# Reshaping a nanobody against WDR55

The target is WD repeat-containing protein 55 (WDR55) from Arabidopsis thaliana: MEIDLGANAFGIDFHPSTNLVAAGLIDGHLHLYRYDSDSSLVRERKVRAHKESCRAVRFIDDGQRIVTASADCSILATDVETGAQVAHLENAHEDAVNTLINVTETTIASGDDKGCVKIWDTRQRSCSHEFNAHEDYISGMTFASDSMKLVVTSGDGTLSVCNLRTSKVQSQSEFSEDELLSVVIMKNGRKVICGTQNGTLLLYSWGFFKDCSDRFVDLAPNSVDALLKLDEDRLITGCDNGIISLVGILPNRIIQPIGSHDYPIEDLALSHDKKFLGSTAHDSMLKLWNLEEILEGSNVNSGNASGAAEDSDSDNDGMDLDNDPSKSSKGSKRKTKSKANTLNATNNFFADL

The starting binder is a 123-residue nanobody: DVQLVESGGGLVQPGGSLRLSCAASGFTFSRYRVGWFRQAPGKEREFIGAISYSGGSTYYAVSEKGRFTISRDNSKNTLYLQMNSLRPEDTAVYYCAAQKRYFSGYTYEYDYWGQGTLVTVSS

Co-folded model of the target and the binder:
């Protein structure tokens, strides 16, 4: 199911217990949509939250409020039921605020265009921590609650680990030779996975953050702008070619397509019950994908799966032709950066100048 | 410090072709997504197309599909727009723009903008 938002959305988040989804738009509006399984996606509320782009959105307080962050350097809290402004931090950062995540029930983290990360107490409306490990925009954050550590990625090509108990930057990676755009924690906390601008996933082992332990090369011809953990072995990728894929980690492979936009993916989120994947792209569209049907339809052993399930180990869909290179990714990584022969398979064309 | 300088504009007849260049300096060009915009007199600025930092992906406005080609050369810090089958309604000031974090056909949050080059399509 899908709806035209009227403007591009930067951020999307699902209500933690009801069928609501929030989107933060480039024109500074916050939209709330109600959805159901019958393909109903109806705008419930539109709020002029910010004067500049609304770059991030998160539900807090068990979904009673929404926090938004903006290019105007502010953070705003909005009451979900009334649409009224509850709190406004006009100068939350010195620079445009790009990212928000939930940390604890009463704390959120924000990251800005110049590499500053702040931790906020949502009840006191105060900054409890500030981390300045990065020299370029904050692109992604994820939280390890068992160790109270925030993992941060940046356009400066590094990953940092901020320890909230000690208020210190505990680790920072070496330069990865590319911008880091997205991050998730997987394998029961043992691996940190980063999406990059060149379409590679970098795999870091927890505690060994100086350099990655593995790379998933040839995942996409272009940037991996969004990552979303599905379970400890699988994640969902959103790329700037508009393709949304289910991807396995260790073994590294593209499992199947999920969906697409005609334009770059901007953000991905899961509904509270994990039945729906929400995607936004540079086409002003919000799309909801029924993951339960998409994933069940690809692995049904009865009836309609007879032609698709076991006909070939590499051809379940058109995207399965890419899985063979991904399954042998370690072997292909030894040759991927020097492959003249495979350029037309992974890239459209390089313009000759 | 940061500059984007367009060139290659001028007068061209209907049905003609023109290639615009945008020279970048003062920043790491290869780490930016770049695009072309235009603004006709009395109209709002209009997106033409954009290209990823490596040149691997290109986007075009639906109205410009098939006539215009965007390319880049990171070794020369230069963005190009090849325009074919030009029409009088293509008369506008053409701008290049660069953004670090966003690749969007419709975003106006580009970090850097050129001053523009005039293209006139007239007999």
């Amino acid at each position: 199911m899908e709806i035209d938002l009227g403007a591009n959305a930067f951020g999307i988040d699902f209500h933690p217990s009801t069928n609501l989804v929030a989107a933060g738009l480039i024109d500074g509006h916050l939209h709330l949509y109600r959805y159901d399984s019958d393909s109903s996606l109806v705008r419930e509320r539109k709020v002029r939250a910010h004067k500049e782009s609304c770059r991030a959105v998160r539900f807090i307080d068990d979904g009673q409020r929404i926090v938004t962050a903006s290019a105007d350097c502010s953070i705003l809290a909005t009451d979900v039921e009334t649409g009224a402004q509850v709190a406004h931090l006009e100068n939350a950062h010195e620079d445009a605020v790009n990212t928000l995540i939930n940390v604890t029930e009463t704390t959120i983290a924000s990251g800005d265009d110049k590499g500053c990360v702040k931790i906020w107490d949502t009840r006191q409306r105060s900054c409890s921590h500030e981390f300045n490990a990065h020299e370029d925009y904050i692109s992604g954050m994820t939280f390890a609650s068992d160790s109270m550590k925030l993992v941060v990625t940046s356009g400066d090509g590094t990953l940092s680990v901020c320890n909230l108990r000690t208020s210190k930057v505990q680790s920072q990676s070496e330069f990865s030779e590319d911008e880091l755009l997205s991050v998730v924690i997987m394998k029961n906390g043992r691996k940190v996975i980063c999406g990059t601008q060149n379409g590679t996933l970098l795999l870091y082992s927890w505690g060994f953050f100086k350099d990655c332990s593995d790379r998933f090369v040839d995942l996409a011809p272009n940037s991996v702008d969004a990552l979303l953990k599905l379970d400890e072995d699988r994640l969902i990728t959103g790329c700037d070619n508009g393709i949304i894929s289910l991807v396995g980690i260790l073994p590294n492979r593209i499992i199947q397509p999920i969906g697409s936009h005609d334009y770059p993916i901007e953000d991905l989120a899961l509904s509270h019950d994990k039945k729906f994947l929400g995607s936004t792209a540079h086409d002003s569209m919000l799309k909801l994908w029924n993951l339960e049907e998409i994933l069940e339809g690809s692995n049904v052993n009865s009836g309609n799966a007879s032609g698709a399930a076991e006909d070939s180990d590499s051809d379940n869909d058109g995207m399965d032709l890419d899985n063979d290179p991904s399954k042998s990714s370690k072997g292909s990584k030894r040759k991927t950066k020097s492959k003249a022969n495979t350029l037309n398979a992974t890239n459209n064309f390089f313009a000759d100048l | 410090d940061v500059q984007l300088v367009e060139s290659g504009g001028g007068l061209v007849q209907p049905g003609g072709s023109l290639r615009l260049s945008c020279a970048a300096s003062g920043f790491t060009f290869s780490r930016y997504r770049v695009g072309w915009f235009r603004q006709a007199p009395g109209k709002e600025r209009e997106f033409i197309g954009a290209i990823s930092y490596s040149g691997g992906s290109t986007y075009y406005a639906v109205s410009e599909k098939g006539r215009f080609t965007i390319s880049r050369d990171n070794s020369k810090n230069t963005l190009y727009l090849q325009m074919n089958s030009l029409r009088p309604e293509d008369t506008a000031v053409y701008y290049c723009a660069a953004q670090k974090r966003y690749f969007s056909g419709y975003t106006y949050e580009y970090d850097y903008w050129g001053q523009g080059t005039l293209v006139t399509v007239s007999s």

The site is mostly loops. It offers the acidic target residues D113, D136, E179 and D240, the basic R55, polar groups such as Q197 and S223, and nonpolar surface at F10, I26, Y263, P264, F349 and F350. Numbering is sequential along each chain and follows no antibody scheme.

Nothing here is measured: all structures and binding outcomes are computed. Each candidate is built on and compared with the incumbent, the best design so far. The first incumbent is the starting nanobody, which has no reliable pose on the target.

## 1. R33Y, F103Y and S104L

The binder changes are R to Y at position 33 in CDR1, with F to Y at 103 and S to L at 104 in CDR3. The predicted verdict is unchanged, equally poor binding. The candidate loses a positive charge and gains nonpolar surface, but it cannot be placed reliably either, so there are no contacts to interpret. The starting design stays.

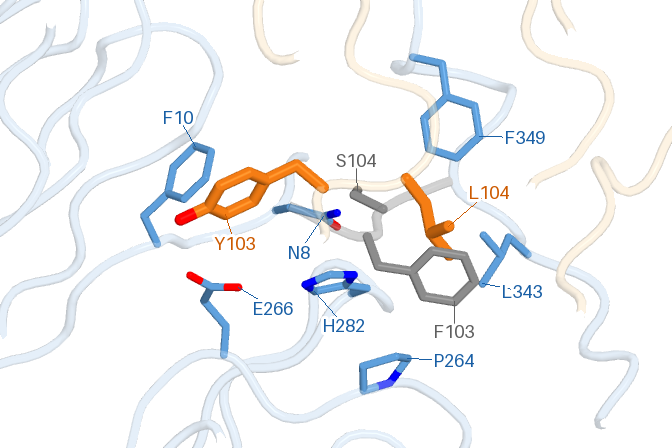
Binder changes F103Y and S104L are shown with target N8, F10, E266 and H282, with old side chains in gray, new ones in orange and target residues in blue. In every panel, a dashed line is a polar contact in that particular model; the text follows the consensus of the predictions, so the two can differ.

## 2. R33Y and Y110F

This candidate pairs R to Y at position 33 with Y to F at position 110 in CDR3. Introducing them leaves predicted affinity as poor as before. Removing the hydroxyl at 110 alongside the CDR1 change yields no trustworthy pose, and neither change is kept.

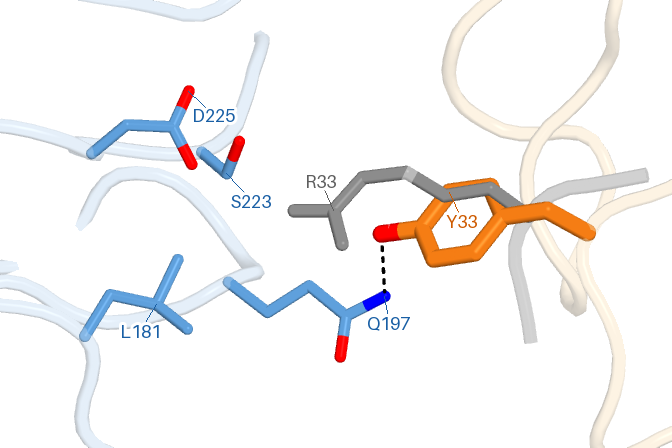
Binder change R33Y is shown with target L181, Q197, S223 and D225.

## 3. R33Y and S104L

Here R to Y at position 33 comes with S to L at position 104. Under this variant, the modelled interaction is unaffected and the placement remains uncertain. Binder F103 is intact this time, so its replacement cannot alone explain the first candidate's result. The incumbent stands.

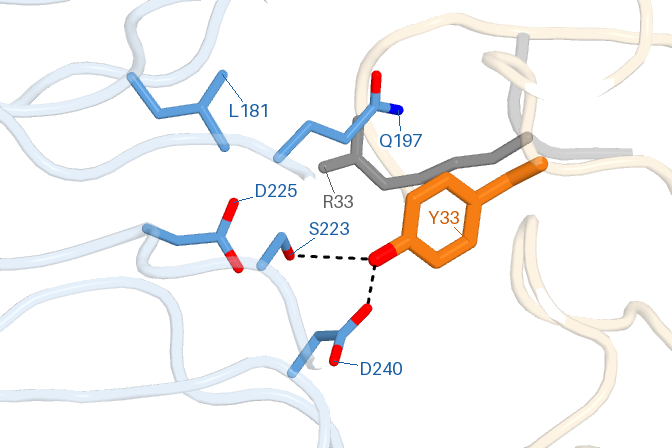
Binder change R33Y appears with target Q197, S223, D225 and D240.

## 4. Y53W

The single change is Y to W at position 53 in CDR2. The computed verdict is binding just as poor as the incumbent's. The larger ring does not settle the nanobody onto the target, leaving no contacts to compare. Y53 stays.

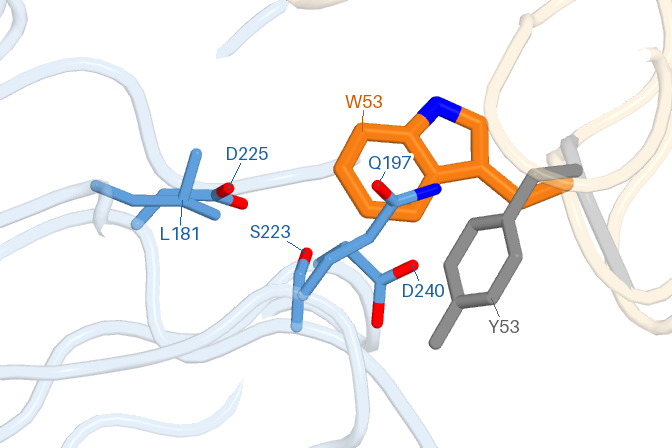
Binder change Y53W is shown with target L181, Q197, S223 and D240, with the old binder laid onto the new pose.

## 5. R33Y and Y102F

Now R to Y at position 33 accompanies Y to F at position 102 in CDR3. Introducing this pair greatly raises predicted affinity, and a well-defined pose appears. Binder Y33 hydrogen-bonds to target S223 and D240 and rests against D240. Binder F102 lies against target Y263, P264 and H282, and its backbone hydrogen-bonds to H282.

Tyrosine plausibly suits the polar patch, while a ring with no hydroxyl to satisfy suits the cluster of target rings. R33Y has not helped in its earlier combinations, which points toward Y102F, but neither change is tested alone. Both carry forward in the new incumbent.

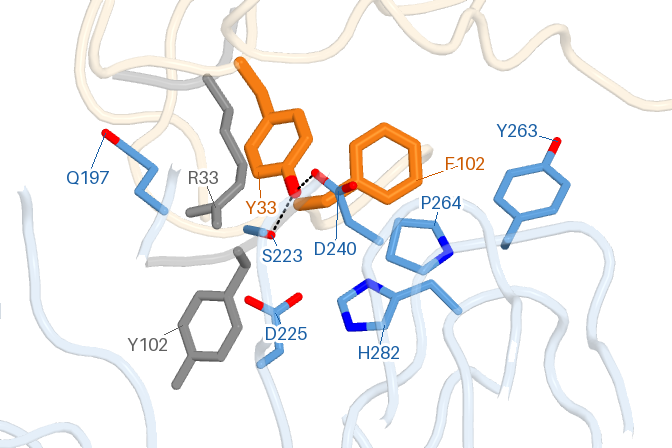
Binder changes Y102F and R33Y are shown with target S223, D240, Y263, P264 and H282.

## 6. Q99G and F102Y

The changes are Q to G at position 99 and F back to Y at position 102, both in CDR3. Under this variant, interaction is predicted to be strongly disfavoured. The pose becomes unreliable, with nothing dependable replacing the contacts of binder F102. Binder Q99 has no persistent target contact in the incumbent, but glycine could loosen the loop, so either change may be responsible. Both are dropped.

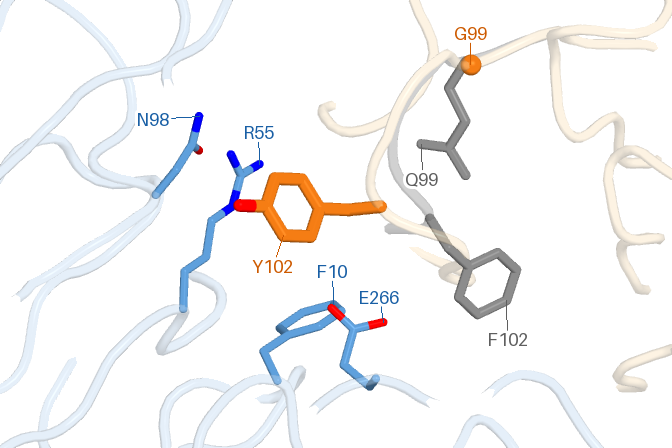
Binder changes F102Y and Q99G appear with target F10, R55, N98 and E266, with the old binder superimposed on the new pose.

## 7. F102Y, S104L and T107P

CDR3 takes F to Y at position 102, S to L at 104 and T to P at 107. The predicted verdict is greatly reduced binding, with no credible placement. In the incumbent, binder S104 hydrogen-bonds to target N8 and touches Y263, while binder T107 makes no lasting contact. Leucine cannot form a side-chain hydrogen bond and proline restricts the backbone, but their effects cannot be separated from that of F102Y. The incumbent stays.

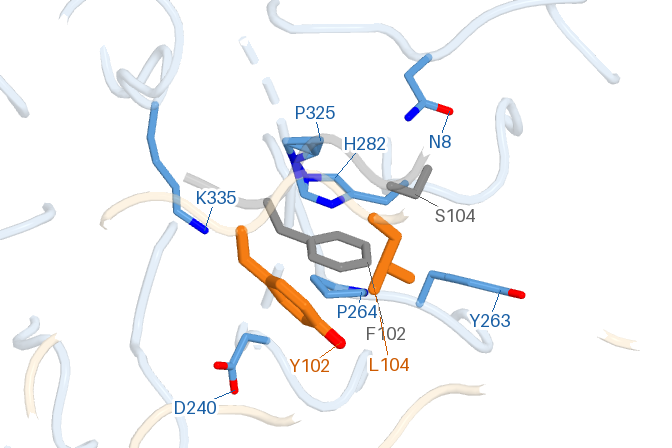
Binder changes F102Y and S104L are shown with target N8, Y263, P264 and H282.

## 8. S57R and F102Y

This candidate combines S to R at position 57 in CDR2 with F to Y at position 102. Introducing them sharply lowers expected affinity and leaves the pose unresolved. Binder S57 hydrogen-bonds to target N222 in the incumbent, an arrangement that a long, charged arginine may not reproduce. F102Y is also a suspect, being common to this loss and the previous two. Neither is kept.

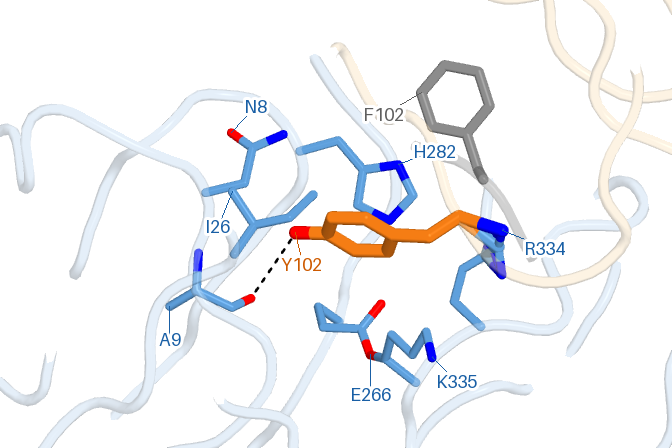
Binder change F102Y appears with target N8, A9, I26, E266 and H282.

## 9. Y53R and F102Y

The changes are Y to R at position 53 and F to Y at position 102. Under this variant, the computed interaction is disfavoured. The incumbent's Y53 hydrogen-bonds to target Q197 and lies against Q197 and S223. Arginine gives up that aromatic face, but without a dependable pose the cause remains open. The incumbent holds.

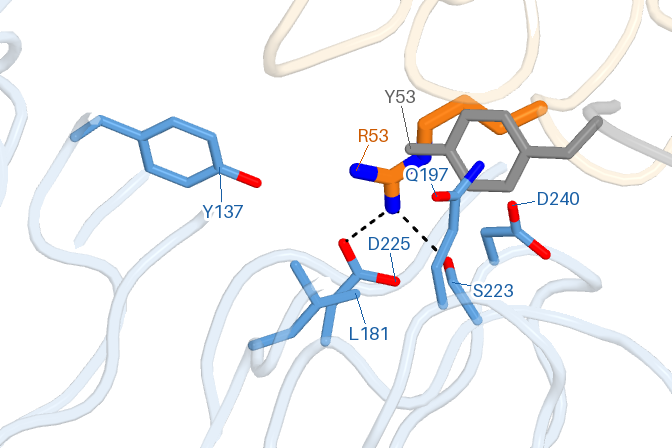
Binder change Y53R is shown with target Y137, Q197, S223 and D240.

## 10. K100R and F102Y

Here K to R at position 100 in CDR3 joins F to Y at position 102. The modelled verdict is reduced binding, again with uncertain placement. The incumbent's K100 forms salt bridges with target D136 and E179. Arginine preserves the charge those need, so suspicion falls more naturally on Y102, although this pair does not isolate it. The candidate is set aside.

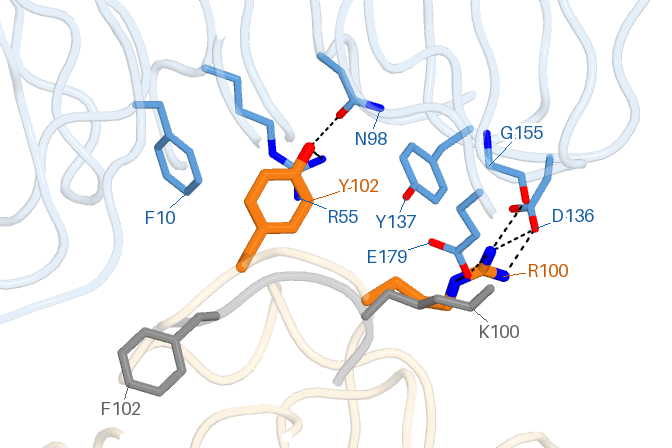
Binder changes F102Y and K100R appear with target F10, R55, D136, Y137 and E179.

## 11. S104I, Y108D and E109Y

CDR3 receives S to I at position 104, Y to D at 108 and E to Y at 109. Introducing these raises predicted affinity by a large margin. Binder I104 keeps serine's contact with target Y263 but loses the hydrogen bond to N8. Position 108 gives up a hydrogen bond to the backbone of target I26, and its aspartate finds no regular partner. Position 109 trades a salt bridge with target R55 for packing against I26.

The pose shifts too. Binder F102 moves from target Y263 and P264 to F10 and R55, binder F103 meets target N8, and binder Y33 loses its hydrogen bond to target S223. Better nonpolar packing may outweigh the lost polar contacts, though no single change can be credited. All three enter the new incumbent.

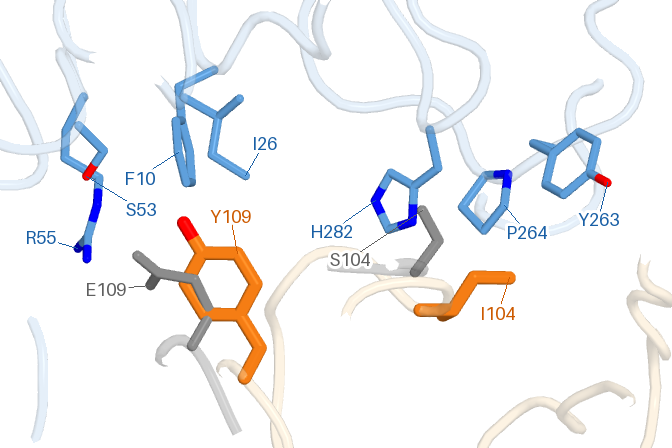
Binder changes S104I and E109Y are shown with target F10, I26, R55, Y263 and P264.

## 12. Y33W, Y53R and F102Y

The changes are Y to W at position 33, Y to R at 53 and F to Y at 102. Under this variant, interaction is expected to be disfavoured. Binder W33 retains a hydrogen bond to target D240 and packs against D240 and P264. Binder R53 leaves target S223, hydrogen-bonds to Q197 and forms a salt bridge with D240, but sits near the like-charged K339. Binder Y102 stays against target F10 and R55, adding hydrogen bonds to R55, N98, S338 and the K339 backbone.

These gains do not explain the decline. The cost may lie in the charge repulsion or the shifted pose, which breaks hydrogen bonds from binder R31, S54 and S57 to target Q197, P221 and N222, respectively. Tyrosine can evidently fit at 102, so a simple clash is an inadequate account of the earlier losses. The incumbent stays.

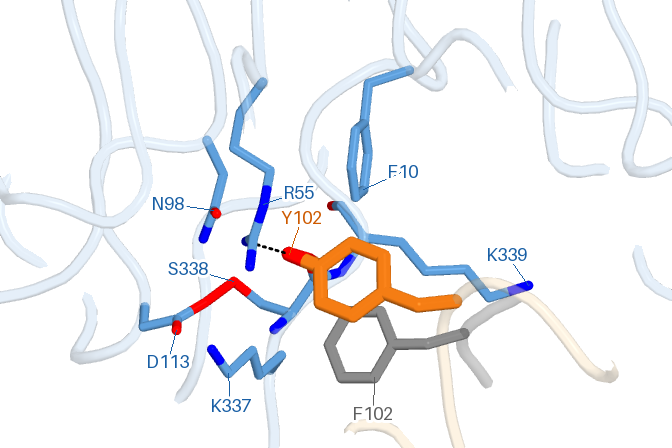
Binder change F102Y appears with target F10, R55, N98, S338 and K339, with the old binder laid onto the new pose.

## 13. K100R

This time K to R at position 100 is made alone. The predicted verdict is improved binding. Arginine keeps the salt bridges to target D136 and E179, while its packing moves from E179 to Y137. The pose adjusts, bringing binder I104 against target P264.

The flat guanidinium group plausibly suits a site with both acids and an aromatic ring. The result also strengthens the case against F102Y in candidate 10, although the background differs. This candidate becomes the incumbent.

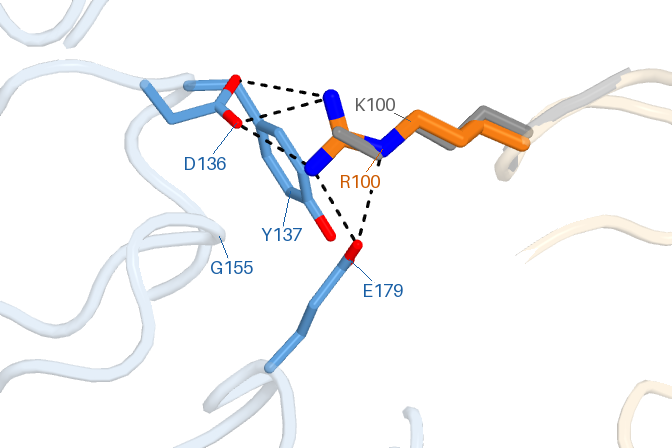
Binder change K100R is shown with target D136, Y137, G155 and E179.

## 14. R31Y

The change is R to Y at position 31 in CDR1. Introducing it lowers computed affinity. The backbone hydrogen bond to target Q197 survives, but arginine's contact with E179 is lost. In the shifted pose, binder I104 leaves target P264, binder V62 meets target N341 and T342, and binder K65 approaches the like-charged target K337. A positive side chain probably complements E179 better than tyrosine does. R31 stays.

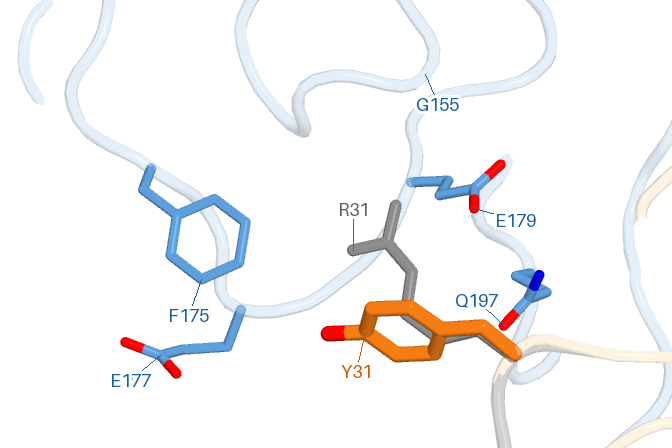
Binder change R31Y appears with target F175, E177, E179 and Q197.

## The resulting design

Candidate 13 is the best overall, carrying R33Y, K100R, Y102F, S104I, Y108D and E109Y. Its interface is confidently modelled, and it is predicted to bind far better than the start.

Its sequence is: DVQLVESGGGLVQPGGSLRLSCAASGFTFSRYYVGWFRQAPGKEREFIGAISYSGGSTYYAVSEKGRFTISRDNSKNTLYLQMNSLRPEDTAVYYCAAQRRFFIGYTDYYDYWGQGTLVTVSS

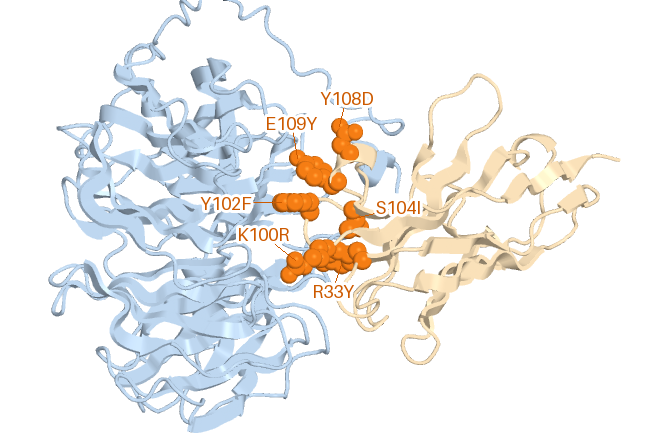
The whole final complex shows the target in pale blue and the binder in pale orange, with side chains that differ from the start as orange spheres.

## What WDR55 wants from a binder

The predictions favour an aromatic and nonpolar CDR3 surface. Binder F102 rests on target F10 and R55, while binder F103 sits among target N8, F10, I26, E266 and H282. Binder I104 meets target P264 and F350, and binder Y106 and Y109 cover target I26. The support for I104 and Y109 is joint, and shared with D108.

Toward the acidic loops, they favour arginine: binder R100 at target D136, E179 and Y137, and binder R31 beside target E179. Binder R101, never varied, pairs with target D113 despite lying near R55.

Along the polar edge, the favoured design has binder Y33 at target D240, binder Y53 against target Q197 and S223, and the small binder residues S54 and S57 hydrogen-bonding to the target's P221 backbone and N222. Binder Y59 and framework F47, both untested, add aromatic packing on target Y263 and P264 and on F349 and F350, respectively.

The predictions argue against tyrosine at binder position 31 and, less directly, at 102, where every return to it accompanies a loss, always alongside other changes. Those companions, including G99, P107, R57, R53 and W33, remain suspect without being individually tested. Overall, the models favour packed CDR3 side chains and matched charges, and extra hydrogen bonds do not by themselves predict a better binder.